# Designing a minibinder for 2-iminobutanoate/2-iminopropanoate deaminase

The target is 2-iminobutanoate/2-iminopropanoate deaminase from Alphaproteobacteria.

Target sequence: MVKLHTPNSIAAPASRYSHGAEAGPNARWLHISGQVGTNPDGSIADGIEAQIHRVWQNTLAVLEEAGMGVTDIVKVNTLLMDRAHLAMMREIRDSYLGDHPAASTLFVVAGLAHPDWLIEMETIAATEA

Starting binder sequence: NEFDKLSRKEKKKVLTPIYVATYDAIVAGLRELKKNPGDEENKKRIAILREMKEEVSEALLAI

Predicted starting complex, target first:
Amino acid sequence: MVKLHTPNSIAAPASRYSHGAEAGPNARWLHISGQVGTNPDGSIADGIEAQIHRVWQNTLAVLEEAGMGVTDIVKVNTLLMDRAHLAMMREIRDSYLGDHPAASTLFVVAGLAHPDWLIEMETIAATEA
Amino acid sequence: NEFDKLSRKEKKKVLTPIYVATYDAIVAGLRELKKNPGDEENKKRIAILREMKEEVSEALLAI
């Protein structure tokens, strides 16, 4: 089980995430390649909201194949094209993570590999072997 | 129906938890199937949950 750490000696997180997420001593690790808002047919979901939902659903599909749940997520790294999308990203993230505020890093980036990609998200997960 | 009266944002607030709950049930079922691989009732339940998850996904993304 991933153990979450938020020491009182440093500033509280600015949104729903933990300052640390710790895998167990015999963890089976999964590194998930950055997911983008592409539909199963390869088309790009229309607009930021649909792309964020698709990113999460794509991420959960990889977790499912590895036999992992949302509470096995250790960390998400989120790359956004536009700072204006931050609040929506956080709201949707929190709806997928529920009571599991994993570790989180967010970047507002100059570009992603495709001009119509608005978000990319990399996820690291771990569960007991 | 009551769902159709909801705003787009409200509809997504209803559907996302259902998607996550369906996903969690699939993962729990797969873990149980690993322990009991011949459980045909569990295999049928997982298949139904996967169909439901796809339907919820389509609804979520269409809004």

All structures and outcomes here are computed rather than measured, and real binding may differ.

## The target helix from Ala50 to Glu64

What happens when the binder has arginine in place of Lys53 and phenylalanine in place of Leu61? Predicted affinity increases greatly, and this variant becomes the running best. The starting design has no reliable docked position. Now, from the binder's second helix, Arg53 forms a salt bridge with target Glu64, and Phe61 lies against target Ala50, His53, Arg54 and Gln57. Either substitution, or both, could be responsible.

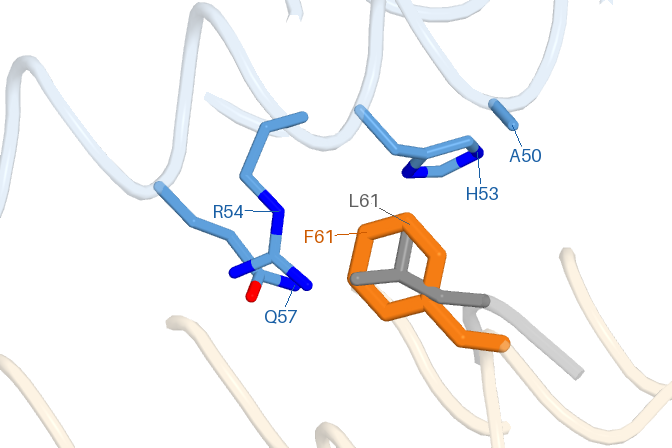
Phenylalanine in place of Leu61 beside Ala50, His53, Arg54 and Gln57, with the old side chain gray, the new one orange and target residues blue. Throughout, dashed lines are the polar contacts of just the one model drawn; the text goes by what most predictions agree on, which may be fewer bonds.

How does the binder fare with lysine in place of Ile26, on its first helix? This is predicted to weaken binding greatly, so Ile26 stays. Isoleucine rests against target Glu64, and although lysine might seem a natural partner for that acid, the variant cannot be placed with confidence. Nonpolar packing may matter more here than charge.

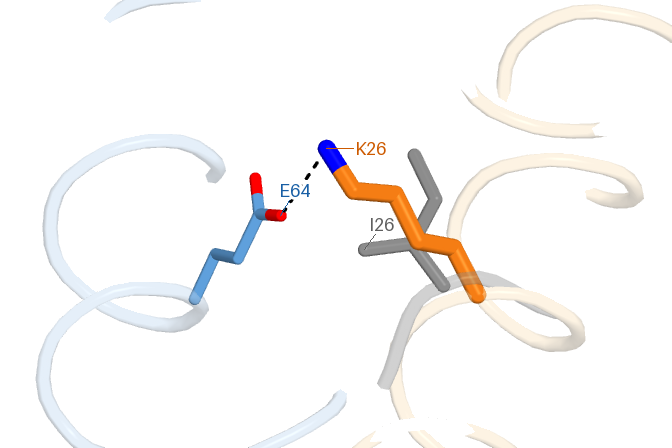
Lysine in place of Ile26, near target Glu64.

What about phenylalanine in place of Tyr19, together with asparagine in place of Ile26? Predicted affinity decreases, and neither is kept. Binder residue 19 touches target Gln57, Leu60 and Tyr96 with either ring, while Asn26 trades packing against target Glu64 for a hydrogen bond. That trade is the likelier cost, though the pair leaves it unproven.

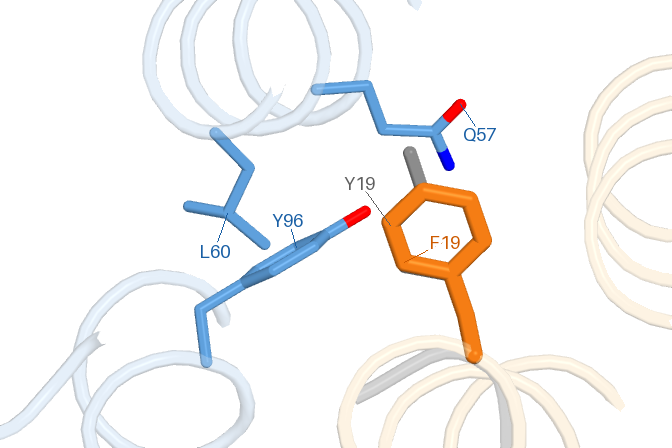
Phenylalanine in place of Tyr19, with target Gln57, Leu60 and Tyr96.

What does asparagine in place of Phe61 do? Predicted affinity decreases sharply, and Phe61 remains. The ring covers target Ala50, His53, Arg54 and Gln57, whereas the asparagine variant has no dependable placement. A small polar amide probably cannot replace that broad surface.

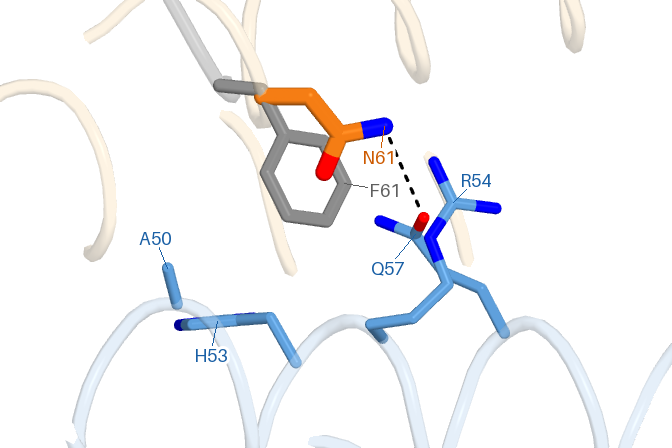
Asparagine in place of Phe61, with target Ala50, His53, Arg54 and Gln57.

Next door, what follows from glutamate in place of the binder's Leu60? Predicted affinity is essentially unchanged, so the running best keeps leucine. Glutamate still leans on target His53 and adds a hydrogen bond to it. Elsewhere, binder Lys13 loses its salt bridge with target Glu91 and binder Thr16 leaves target His53, so gains and losses may cancel.

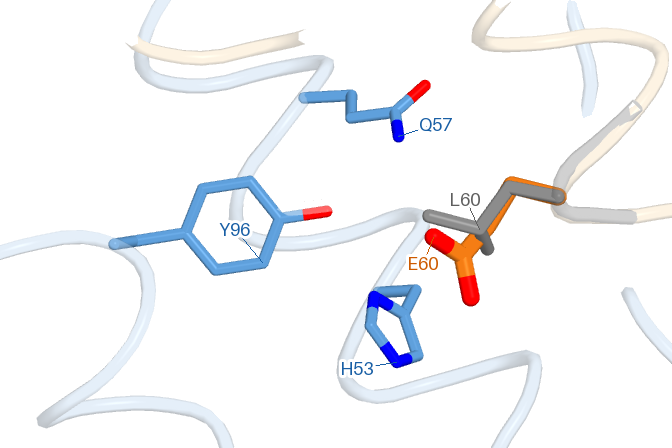
Glutamate in place of binder Leu60, with target His53, Gln57 and Tyr96.

## The target's Gly67 to Gly69 loop and its neighbours

What is the effect of phenylalanine in place of Tyr23? It is predicted to strengthen binding, and it joins the running best. Tyrosine hydrogen-bonds to the backbone of target Leu60, Glu64 and Met68. Phenylalanine gives up those bonds, keeps the packing against target Leu60, Glu64, Gly69 and Val70, and also reaches Leu63. Without the hydroxyl, the ring may settle better into this largely nonpolar patch.

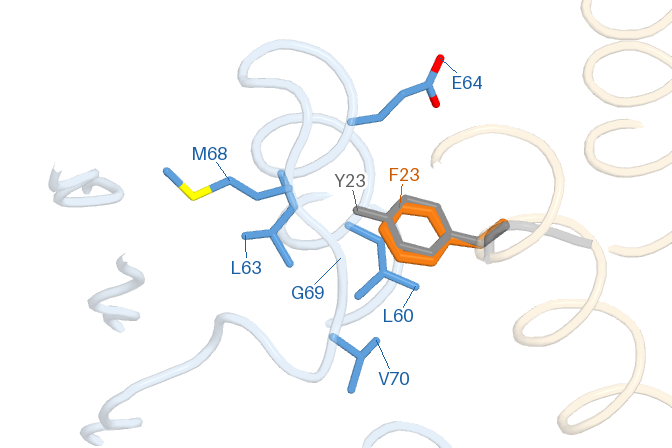
Phenylalanine in place of Tyr23, among target Leu60, Leu63, Glu64, Met68, Gly69 and Val70.

How does phenylalanine in place of Tyr19 fare alongside lysine in place of Arg53? Predicted affinity increases, and both are carried forward. The contacts do not say why: binder residue 19 still meets target Gln57, Leu60 and Tyr96, and binder residue 53 still pairs with target Glu64. Neither substitution can take sole credit, but the result adds to the suspicion that Asn26 caused the earlier decline.

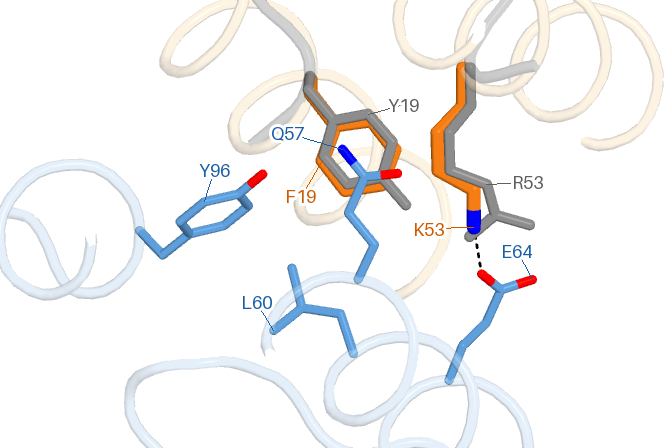
Phenylalanine in place of Tyr19 and lysine in place of Arg53, with target Gln57, Leu60, Glu64 and Tyr96.

What comes of histidine in place of Arg31 and proline in place of Ser57? The pair is predicted to weaken binding greatly and is dropped. His31 keeps the hydrogen bond to the backbone of target Gly67 but loses arginine's salt bridge with target Asp72. Pro57 touches target Gln57 without serine's hydrogen bond, and may distort the second helix. Binder Leu60 also leaves target His53, although Lys9 gains a salt bridge with target Glu91.

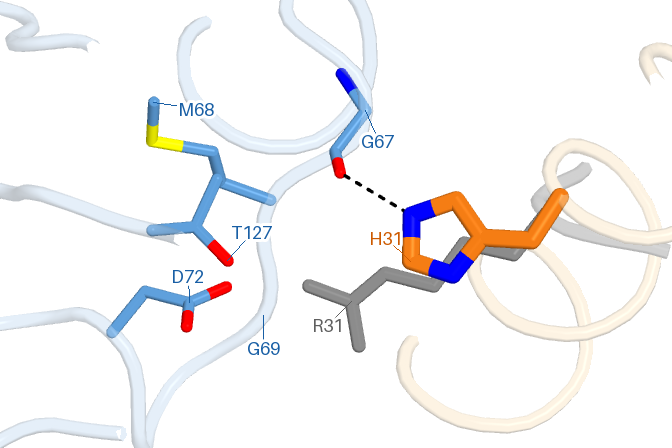
Histidine in place of Arg31, with target Gly67, Met68, Gly69, Asp72 and Thr127.

What happens with phenylalanine in place of Ile26 and methionine in place of Val27? Predicted affinity decreases steeply, and both are discarded. Phe26 still touches target Glu64, but residue 27 shifts from target Met68 and Gly69 to Glu64 and Gly67. Binder Phe19, Phe23 and Phe61 lose target Tyr96, Leu63 and Ala50, respectively, suggesting that the added bulk lifts the binder out of position.

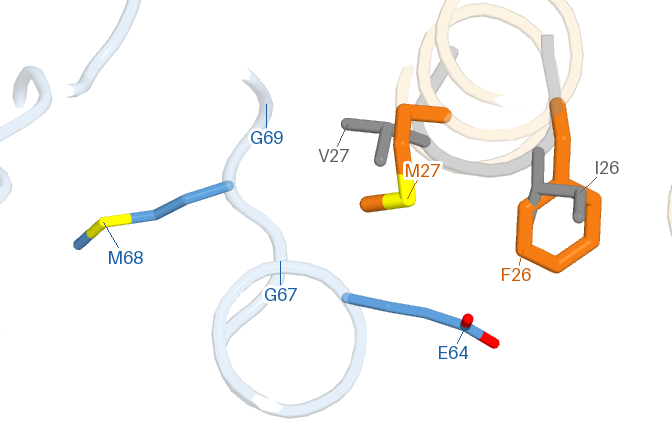
Phenylalanine in place of Ile26 and methionine in place of Val27, with target Glu64, Gly67, Met68 and Gly69.

## Target His53, Gln57 and the surrounding charges

What does alanine in place of the binder's Leu60 do? It is predicted to weaken binding substantially, so leucine stays. Alanine makes no lasting contact where leucine meets target His53. Binder Lys12 now touches that histidine, but Arg8, Ser57 and Phe61 lose target Glu49, Gln57 and Ala50, respectively. Since glutamate is tolerated here, reach seems to count for more than hydrophobicity.

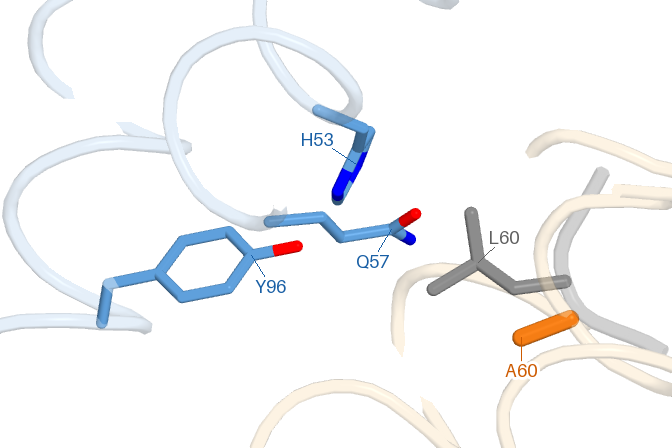
Alanine in place of binder Leu60, with target His53, Gln57 and Tyr96.

And valine in place of Ile26? Predicted affinity holds about level, and the running best retains isoleucine. Both pack against target Glu64, so a compact, branched, nonpolar side chain appears sufficient.

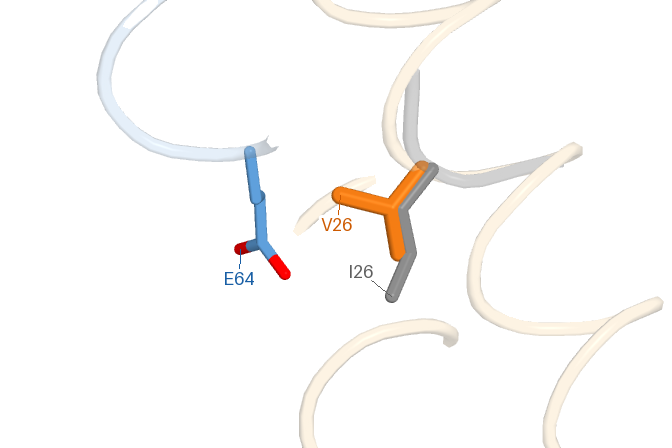
Valine in place of Ile26, beside target Glu64.

How does the binder respond to glutamate in place of Lys13 and aspartate in place of Ser57? A large decrease in predicted affinity follows, and neither is adopted. Lys13's salt bridge with target Glu91 gives way to two nearby negative charges, which probably repel. Asp57 exchanges serine's hydrogen bond to target Gln57 for a salt bridge with target Arg54, and binder Lys9 pairs with Glu91. New salt bridges evidently do not guarantee a net gain.

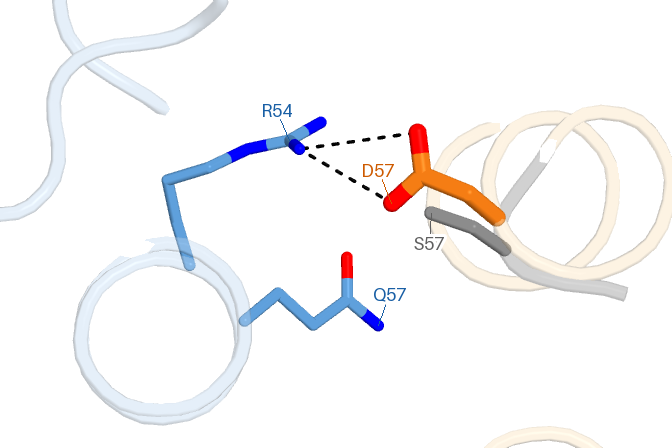
Aspartate in place of Ser57, with target Arg54 and Gln57.

What about glutamate in place of Phe61? This is predicted to weaken binding greatly, so Phe61 stays. Target Arg54 offers an opposite charge, yet the ring's contacts with it and with Ala50, His53 and Gln57 give way to an uncertain placement. As with asparagine, losing the aromatic surface is the likely cause.

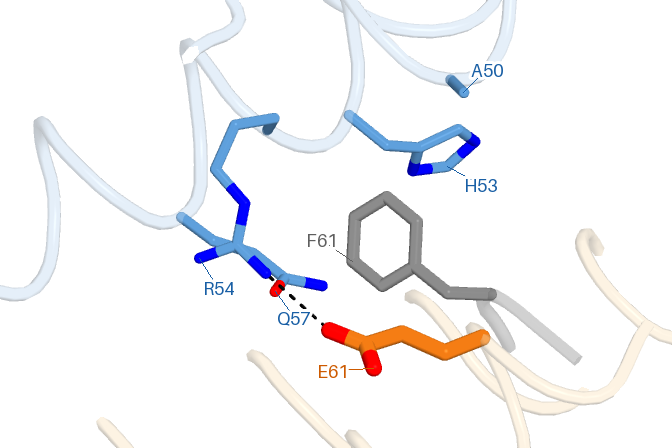
Glutamate in place of Phe61, with target Ala50, His53, Arg54 and Gln57.

What is the result of arginine in place of Pro17? Predicted affinity increases, making this variant the running best. Neither residue touches the target consistently, though binder Lys9 gains a salt bridge with target Glu91 and Thr16 leaves target His53. The benefit is presumably indirect, perhaps because removing proline regularizes the first helix.

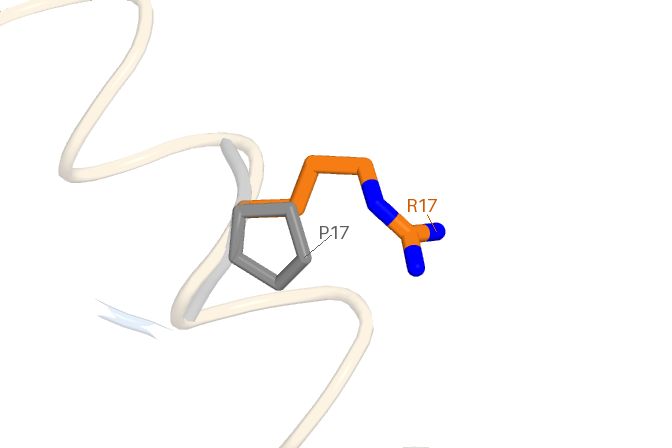
Arginine in place of Pro17, with no target residue close enough to be drawn.

What follows from leucine in place of Ser57? It is predicted to weaken binding markedly, and serine is retained. Leucine presses against target Gln57 instead of hydrogen-bonding to it, while binder Phe19, Phe23 and Val27 lose target Tyr96, Leu63 and Gly69, respectively. Serine's small size and hydroxyl both seem useful, consistent with the proline and aspartate variants.

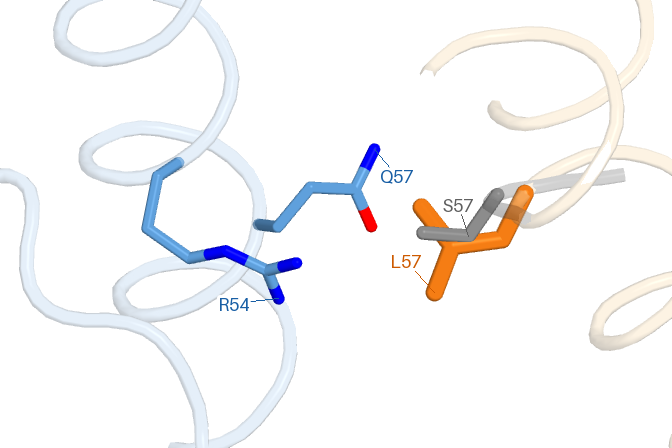
Leucine in place of Ser57, with target Arg54 and Gln57.

## The target surfaces around Met68 and Tyr96

How do histidine in place of Phe23 and aspartate in place of Glu58 fare? Predicted affinity barely moves, and the running best stands. His23 keeps target Leu60, Leu63 and Glu64, loses Gly69 and Val70, and hydrogen-bonds to the backbone of Met68, which may compensate. Binder Val27 also loses target Gly69. Neither acid at binder position 58 makes a persistent contact.

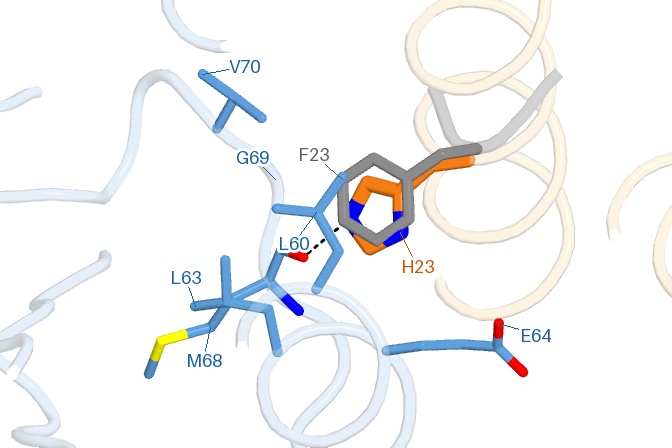
Histidine in place of Phe23, among target Leu60, Leu63, Glu64, Met68, Gly69 and Val70.

What happens with tyrosine in place of Val20 and methionine in place of Val27? Predicted affinity decreases greatly, and both valines stay. Val20 normally sits against target Tyr96, and Val27 against target Met68 and Gly69, but this variant has no trustworthy docked position. Crowding is plausible, though Met27 never appears alone and cannot be singled out.

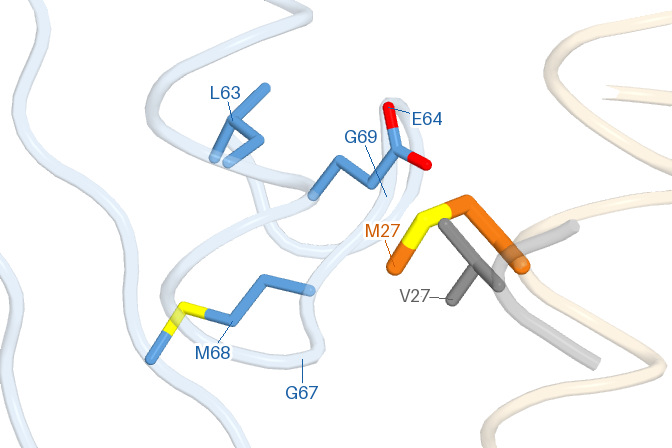
Methionine in place of Val27, with target Leu63, Glu64, Gly67, Met68 and Gly69.

## What the target asks of a binder

The best design overall carries Arg17, Phe19, Phe23 and Phe61, with Lys53 restored. Its interface is confidently modelled, and its predicted affinity is far above that of the start.

Final binder sequence: NEFDKLSRKEKKKVLTRIFVATFDAIVAGLRELKKNPGDEENKKRIAILREMKEEVSEALFAI

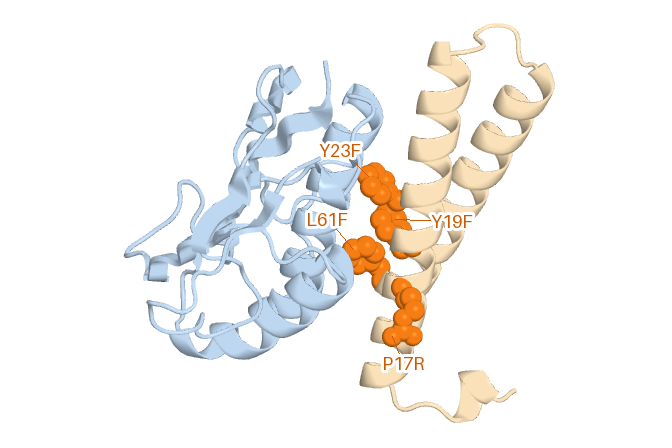
The final complex, with the target pale blue, the binder pale orange and side chains that differ from the start as orange spheres.

The predictions favor aromatic rings at three binder positions: 61 over target Ala50, His53, Arg54 and Gln57; 23 in the patch around target Leu63 and Val70; and 19 against target Gln57, Leu60 and Tyr96. They favor compact nonpolar residues at binder positions 20, 26 and 27, serine at 57 to hydrogen-bond with target Gln57, and enough length at 60 to reach target His53. At 17, away from the contact surface, they prefer arginine to proline.

Around this core, the modelled binder sets positive charges against target acids: Arg8 and Lys12 with Glu49, Lys9 and Lys13 with Glu91, Arg50 and Lys53 with Glu64, and Arg31 with Asp72.

The predictions argue against asparagine or glutamate at binder position 61, lysine at 26, alanine at 60 and leucine at 57. Less certainly, because the substitutions come in pairs, they also disfavor added bulk at 20, 26 and 27, asparagine at 26, proline or aspartate at 57, histidine at 31 and a negative charge at 13.